# Designing a minibinder against a Vibrio radical SAM protein

The target is a radical SAM core domain-containing protein from Vibrio.

Target sequence: MFDVKQSVADYLNIIVTHACNMKCAFCIDEYRNEDVFVSLEHVEKALKFAKKKNVKDILLIGGEPTLHPQIVEIAKLTKSYGFRVILTTNYTKHDVVKALDGIVDCFNISFYSQRELPKQCDFVSDLTIHAIIHRKQLNTREKLDSFIDKYREYAHLKFSTLTVCNDWTEKMQSVPYLDSLPVKKMVLFNEIEGMEYRGCVIKRHDIILNPGADQSYKAHTNGQIVKSWKKDLIALSSVA

Starting binder: MKTYKRKIFPIDEEVLEKLKKNGFSEDYLKNIAEKIKERGVSGIVVQFGGQDLIFRLDENDNLLLEIDILE

Here is the predicted structure of the unmutated complex.
Amino acid sequence: MFDVKQSVADYLNIIVTHACNMKCAFCIDEYRNEDVFVSLEHVEKALKFAKKKNVKDILLIGGEPTLHPQIVEIAKLTKSYGFRVILTTNYTKHDVVKALDGIVDCFNISFYSQRELPKQCDFVSDLTIHAIIHRKQLNTREKLDSFIDKYREYAHLKFSTLTVCNDWTEKMQSVPYLDSLPVKKMVLFNEIEGMEYRGCVIKRHDIILNPGADQSYKAHTNGQIVKSWKKDLIALSSVA
Amino acid sequence: MKTYKRKIFPIDEEVLEKLKKNGFSEDYLKNIAEKIKERGVSGIVVQFGGQDLIFRLDENDNLLLEIDILE
């Protein structure tokens, strides 16, 4: 944990929708595939909150943000408040991603399969390819090396191990070869262990050095702004 | 055609002013340097605008910034 004079988190997540056109077993969104789209009113509430907290970056996330019918308008609204905008997408809606090019500052492209990925040279916005390492994906050094060899010229590359969020992720988290890589340890700002391998950062979500160090805010589709990935639990408990 | 190239910057006056404009105070940077030494790690990774900044120490314990730049 850095000094109290430091910003606790330099970013705010806006969950724009829970709708998603892919069913990834490692998704941390427990409301996935619920067709709930955040309103522009709730987005603006989140942006005003973010200004008050002096964050610099807004992360547009969710299920699949490109399914939001107003995603271009949301991105433009977010930029109008003076933020840097990062949008996480599975890159299945190419026309929507292209419409966002030059509006968002960075696309964070989630790799879920061996589909062809976009190249930085085709985009104005910065491009990062983010891949998960788990027991069934990139699960050997040779597979990781082949992935790096192929995609290092496409975009900025980053990797993460699984965050445990269900029985599947718990069973699939272990990837022992990472411990054998000839690299020195690093530390992420949020007290997760990191590694640099062949110029790529690997975030070890399976090695948390200080639990609870992630104090980032999440703006949910219902307009609530909390530090939890769960919506307001008080409202949920009242259903009983 | 632009691709990302890894660059290593000593934190001179120009780099420091750019970092300060982006919210990295001198106290913040001092704390990063101290943390690298305290933890015995090769560097500290900070998320910035969708990519990662890597802070390291040189052989004289001076802070270095390592970042991918699109060229």

All structures and binding effects described here are predicted by computation rather than measured in a laboratory.

## The binder's second strand and its surroundings

Step 1 combines G43Q and G49D. One would expect this variant to bind far more weakly than the starting design. Originally, binder Gly43 pairs its backbone with target Val187, and the backbone of binder Gly49 hydrogen-bonds to target Asp57. The variant has no reliable bound arrangement. Crowding or repulsion from Asp57 could be responsible, but the two mutations cannot be separated.

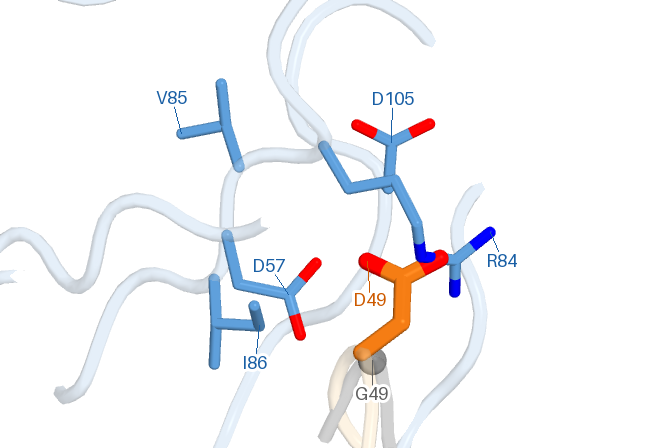
G49D laid onto the earlier pose, with the old residue gray, the new one orange, and target Asp57, Arg84, Ile86 and Asp105 blue. The close-ups each come from a single predicted structure, whose polar contacts are dashed; the text goes by what most predictions agree on, which may be fewer bonds.

Step 2 pairs Y28F with G49F, and the predicted effect is weaker binding. Binder residue 28 keeps its contact with target Phe189 but loses Phe2. Binder Phe49 lies against target Arg84 and Asp105, giving up the bond to Asp57. Either loss could matter.

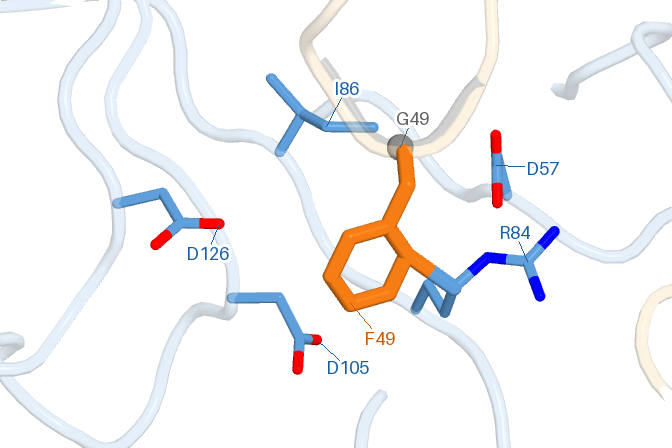
G49F near target Asp57, Arg84 and Asp105.

In step 3, what V46M and D68A are predicted to do to binding is reduce it. Binder Met46 makes fuller contact with target Phe189 than valine did, but binder Ala68 loses the aspartate's hydrogen bond to target His156. That loss may outweigh the added packing.

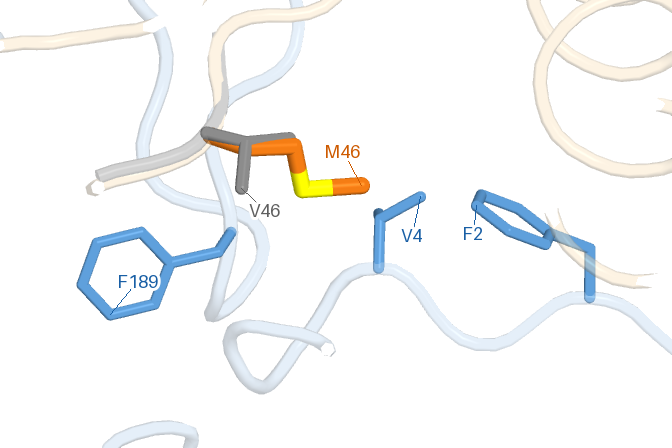
V46M near target Phe2, Val4 and Phe189.

Step 4, G43P, pushes predicted binding sharply downward, and no dependable pose emerges. Proline lacks an amide hydrogen and restricts the backbone, so it probably disrupts the binder's strand pairing with target Val187.

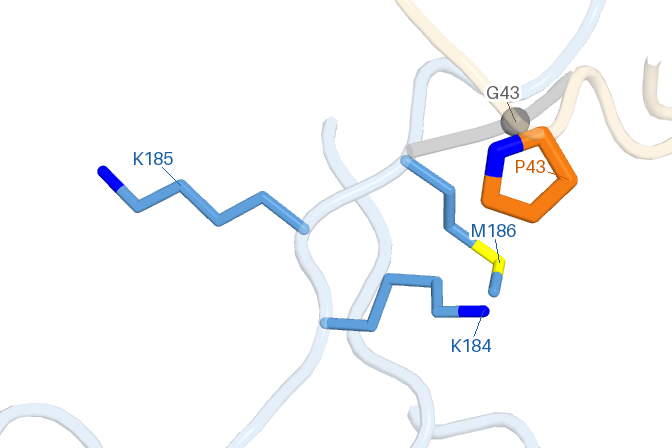
G43P beside target Lys184, Lys185 and Met186.

With N31K in step 5, the interface is predicted to be about as good as before. Binder Asn31, on the second helix, only grazes target Phe2, and lysine finds no lasting partner, so little seems at stake. The starting design remains the current lead.

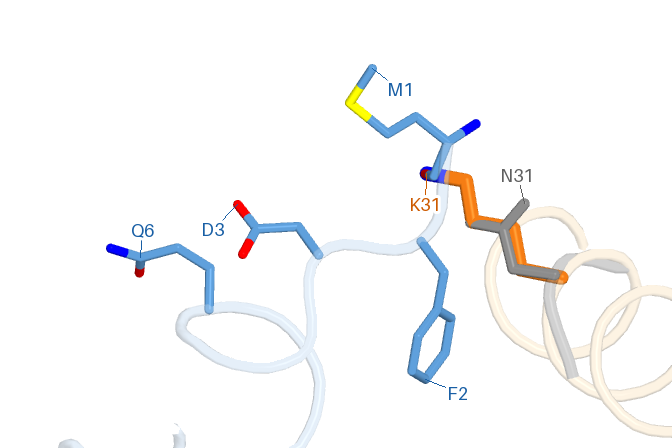
N31K near target Met1, Phe2 and Asp3.

In step 6 the binder carries S42E and is predicted to outperform the current lead. Like serine, Glu42 rests against target Lys184 and pairs its backbone with Lys185, though an additional hydrogen bond to Lys185 disappears. Binder Asp52 and Ile54 gain contacts with target Val201 and Glu196 respectively, while binder Arg6 loses its salt bridge to Glu196. An acid may suit the neighbouring lysines even without forming a salt bridge. S42E is kept.

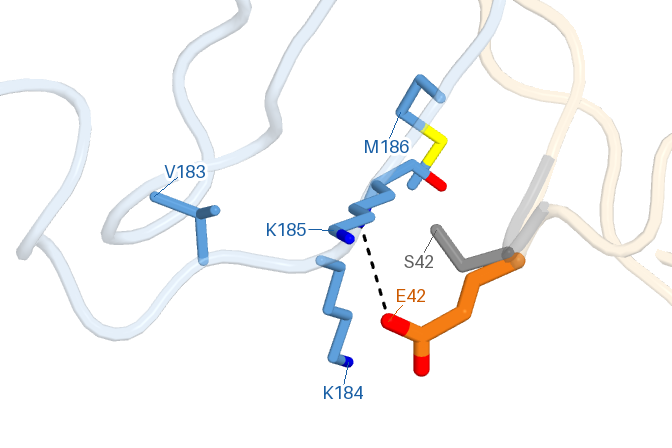
S42E beside target Lys184 and Lys185.

## The flanking helices and strands

Step 7 introduces R39Y and D68E, and the variant is expected to bind more weakly than the current lead. Binder Tyr39 touches target Phe2 and Val187, but the salt bridges from binder Arg39 and Lys35 to target Glu191 both vanish. Binder Glu68 still bonds to target His156, so the lost charge pairs are the likelier cause.

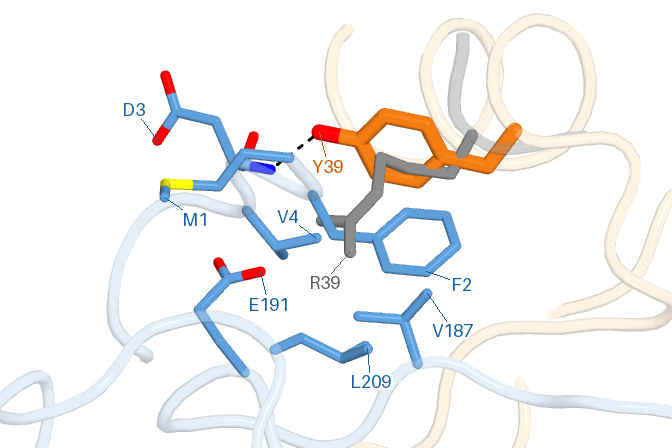
R39Y among target Phe2, Val187 and Glu191.

In step 8, the predicted effect of Y4K with L70I is that binding gets neither stronger nor weaker. Binder Lys4 gains a salt bridge to target Asp126 but loses tyrosine's contact with target His156, while binder Ile70 touches target Gln120 as leucine did. Binder Lys35 also loses its bridge to target Glu191, so gains and losses may cancel. Neither mutation is kept.

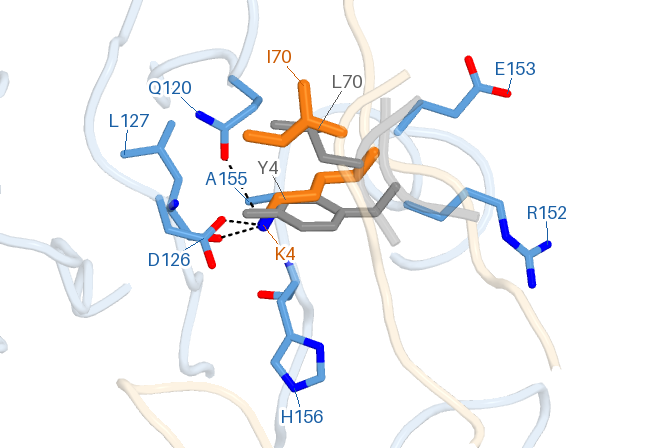
Y4K and L70I near target Gln120, Asp126, Glu153 and His156.

Step 9 brings V15M and I44V, whose modelled effect on binding is to improve it. Binder residue 15 has no persistent target contact before or after. Shortening binder residue 44 moves its contact from target Val187 to Phe189, and binder Tyr4 gains a hydrogen bond to the backbone of target Leu127. The binder may settle differently, but neither mutation can be credited alone. Both carry forward.

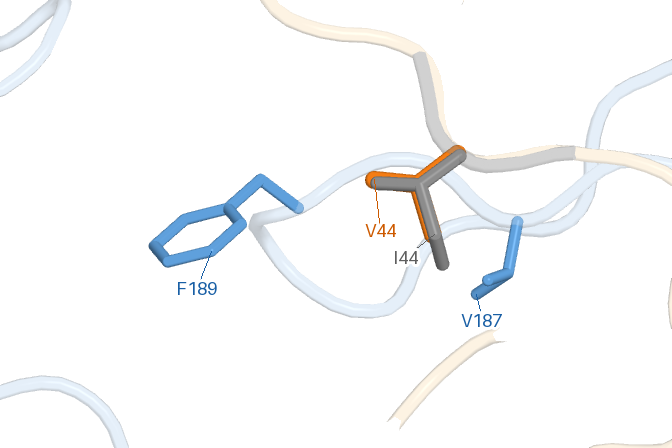
I44V beside target Val187 and Phe189.

In step 10, T3K and Q47E push predicted binding upward. Binder Thr3 already touches target Glu153, and lysine adds a salt bridge there. Binder Gln47 only brushes target Lys158 and Lys203, whereas glutamate bridges to both. Each mutation plausibly helps by meeting an opposite charge, and both join the current lead.

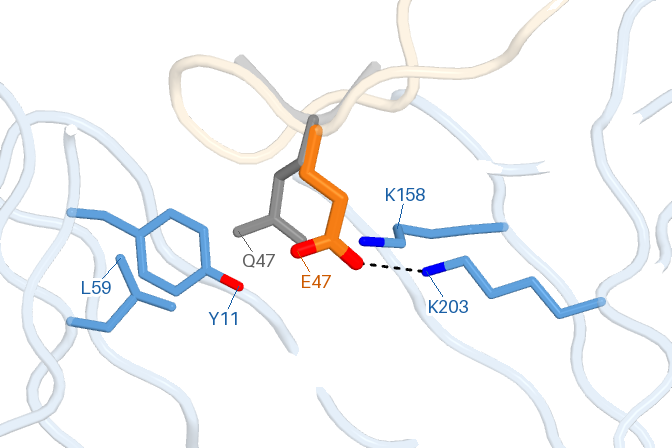
Q47E among target Tyr11, Leu59, Lys158 and Lys203.

With K35R and E42D in step 11, the modelled interface is on a par with the current lead's. Binder Arg35 preserves the salt bridge to target Glu191, and binder Asp42 preserves the backbone pairing with target Lys185. Both charges are conserved, which may explain the tolerance. The lead is unchanged.

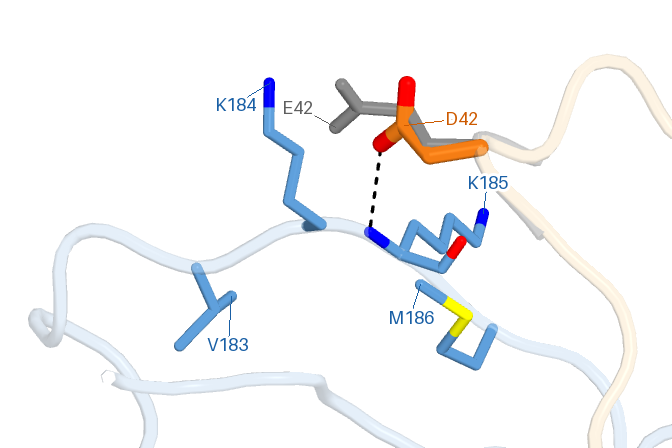
E42D beside target Lys184 and Lys185.

## The glycine turn and the wider contact surface

In step 12 the binder carries R6I and G49P, and is predicted to fall far short of the current lead. Binder Ile6 loses arginine's hydrogen bond to the backbone of target Gly199. Binder Pro49 trades the bond to target Asp57 for contact with Ile86 and Cys106. The whole binder shifts, and its Tyr4 parts from target Glu153 and Tyr154. Proline may distort the turn, though R6I could contribute.

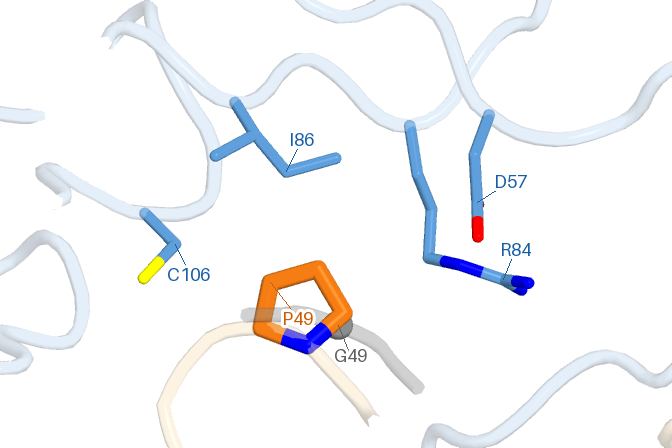
G49P near target Asp57, Ile86 and Cys106.

Step 13 is E34D, which one would expect to bind about as tightly as the current lead. Neither acid engages the target consistently from this position on the binder's second helix, and the mutation is set aside.

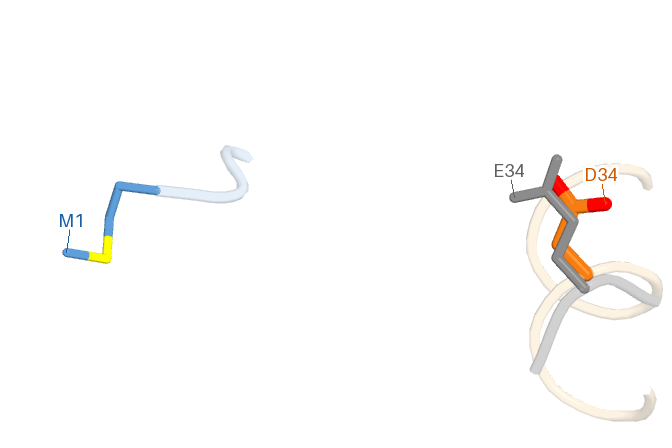
E34D with target Met1.

In step 14, the predicted effect of G50W is weaker binding. Binder Trp50 spreads over target Arg84, Ile86, Asp105, Cys106 and Asp126, but glycine's backbone bond to target Thr128 is lost. Binder Tyr4 also loses its bonds to the backbones of target Leu127 and Glu153. Added surface apparently cannot repay those hydrogen bonds.

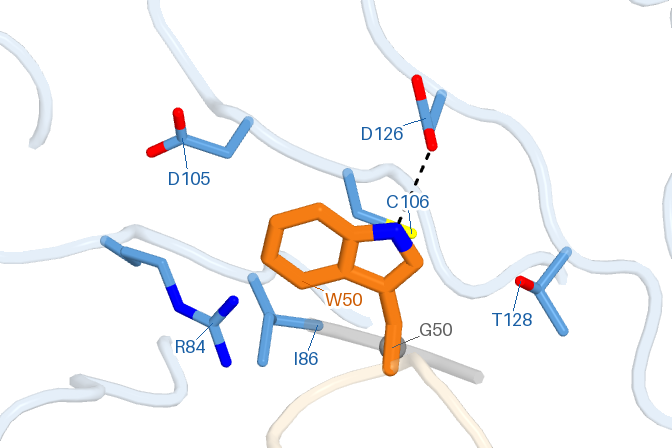
G50W among target Arg84, Ile86, Asp126 and Thr128.

In step 15, what D52W does to computed binding is improve it. On the binder's third strand, Asp52 forms a salt bridge with target Lys158. Tryptophan gives that up, but retains the backbone bond to target His156, still lies against Lys158 and Val201, and reaches His130 and Lys203. Binder Glu47 and Arg56 lose their bridges to target Lys203 and Glu196 respectively. Lysines have long hydrocarbon stems, and covering them with a broad ring seems worth more here than the lost charge pairs. D52W is kept.

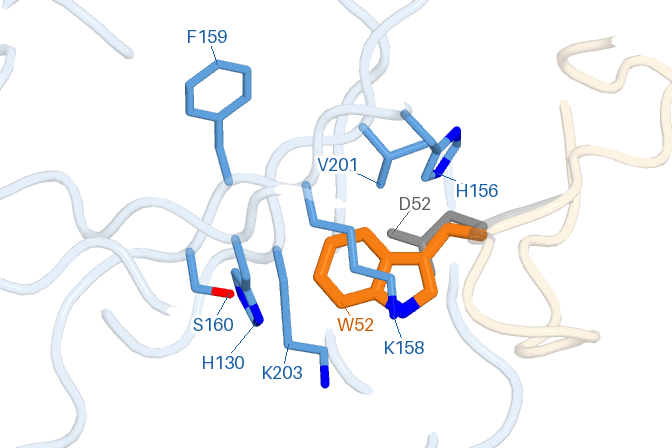
D52W among target His130, Lys158, Val201 and Lys203.

In step 16, G49M and D68Q push predicted binding downward. Binder Met49 retains the backbone bond to target Asp57 and adds contact with Arg84, while binder Gln68 still bonds to target His156. These contacts do not explain the decline.

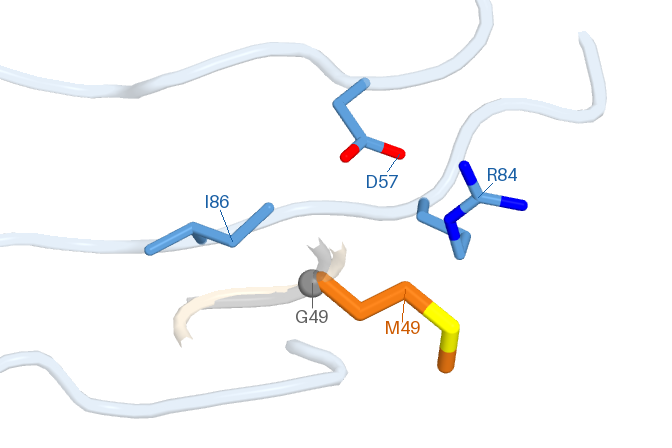
G49M near target Asp57, Arg84 and Ile86.

With R6E in step 17, the interface is predicted to be worse than the current lead's. Binder Arg6 hydrogen-bonds to the backbone of target Gly199. Glutamate loses that bond and sits close to target Glu196, where the like charges probably repel.

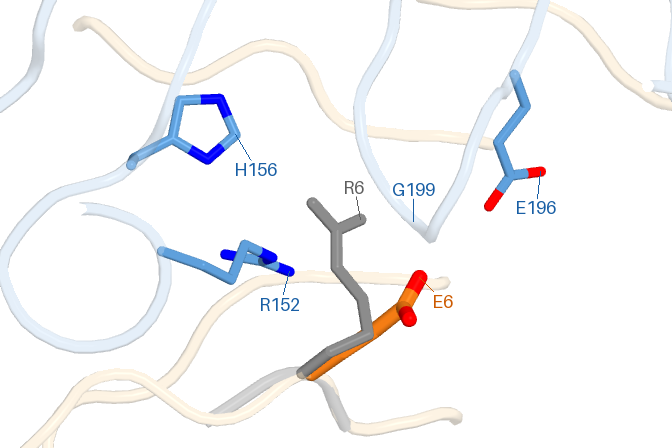
R6E near target Glu196 and Gly199.

## The whole interface

The best design comes from step 15 and carries T3K, V15M, S42E, I44V, Q47E and D52W. It is predicted to bind far better than the starting design, with a confidently modelled interface.

Final binder: MKKYKRKIFPIDEEMLEKLKKNGFSEDYLKNIAEKIKERGVEGVVVEFGGQWLIFRLDENDNLLLEIDILE

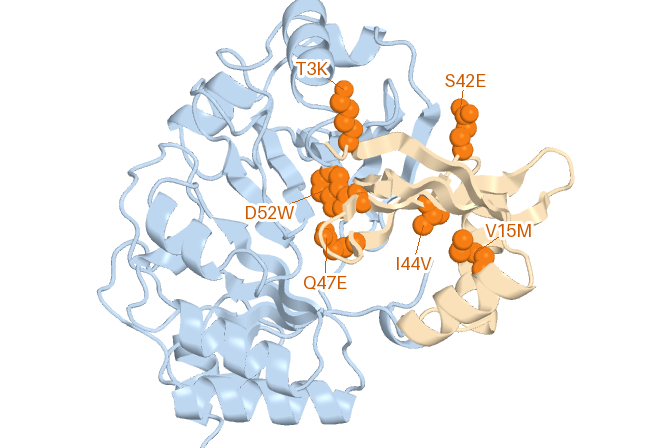
The final complex, with the target pale blue, the binder pale orange, and side chains that differ from the start as orange spheres.

The predictions favor a binder whose residues 42, 43 and 45 pair their backbones with target Lys185, Val187 and Phe189. Nonpolar side chains surround this pairing: binder Val41, Val45 and Ile54 meet target Met186, and binder Tyr28 covers target Phe2 and Phe189. Two gains are traceable to single mutations: an acid at binder position 42 beside target Lys184, and a large aromatic at 52 against target His130, Lys158, Val201 and Lys203.

The predictions also favor matched charges, with binder Lys3 facing target Glu153, binder Glu47 facing target Lys158, and basic residues at binder positions 35 and 39 facing target Glu191. Binder Arg6 and Asp68 appear worth retaining as hydrogen-bonding partners, while binder Met15 and Val44 are supported only as a pair.

In the binder, the predictions argue against proline at 43, tryptophan at 50 and an acid at 6. Glycine also looks safest at 49, since every replacement tried fares worse, although each comes with a second mutation. Extra bulk appears most useful where it leaves the backbone hydrogen bonds intact.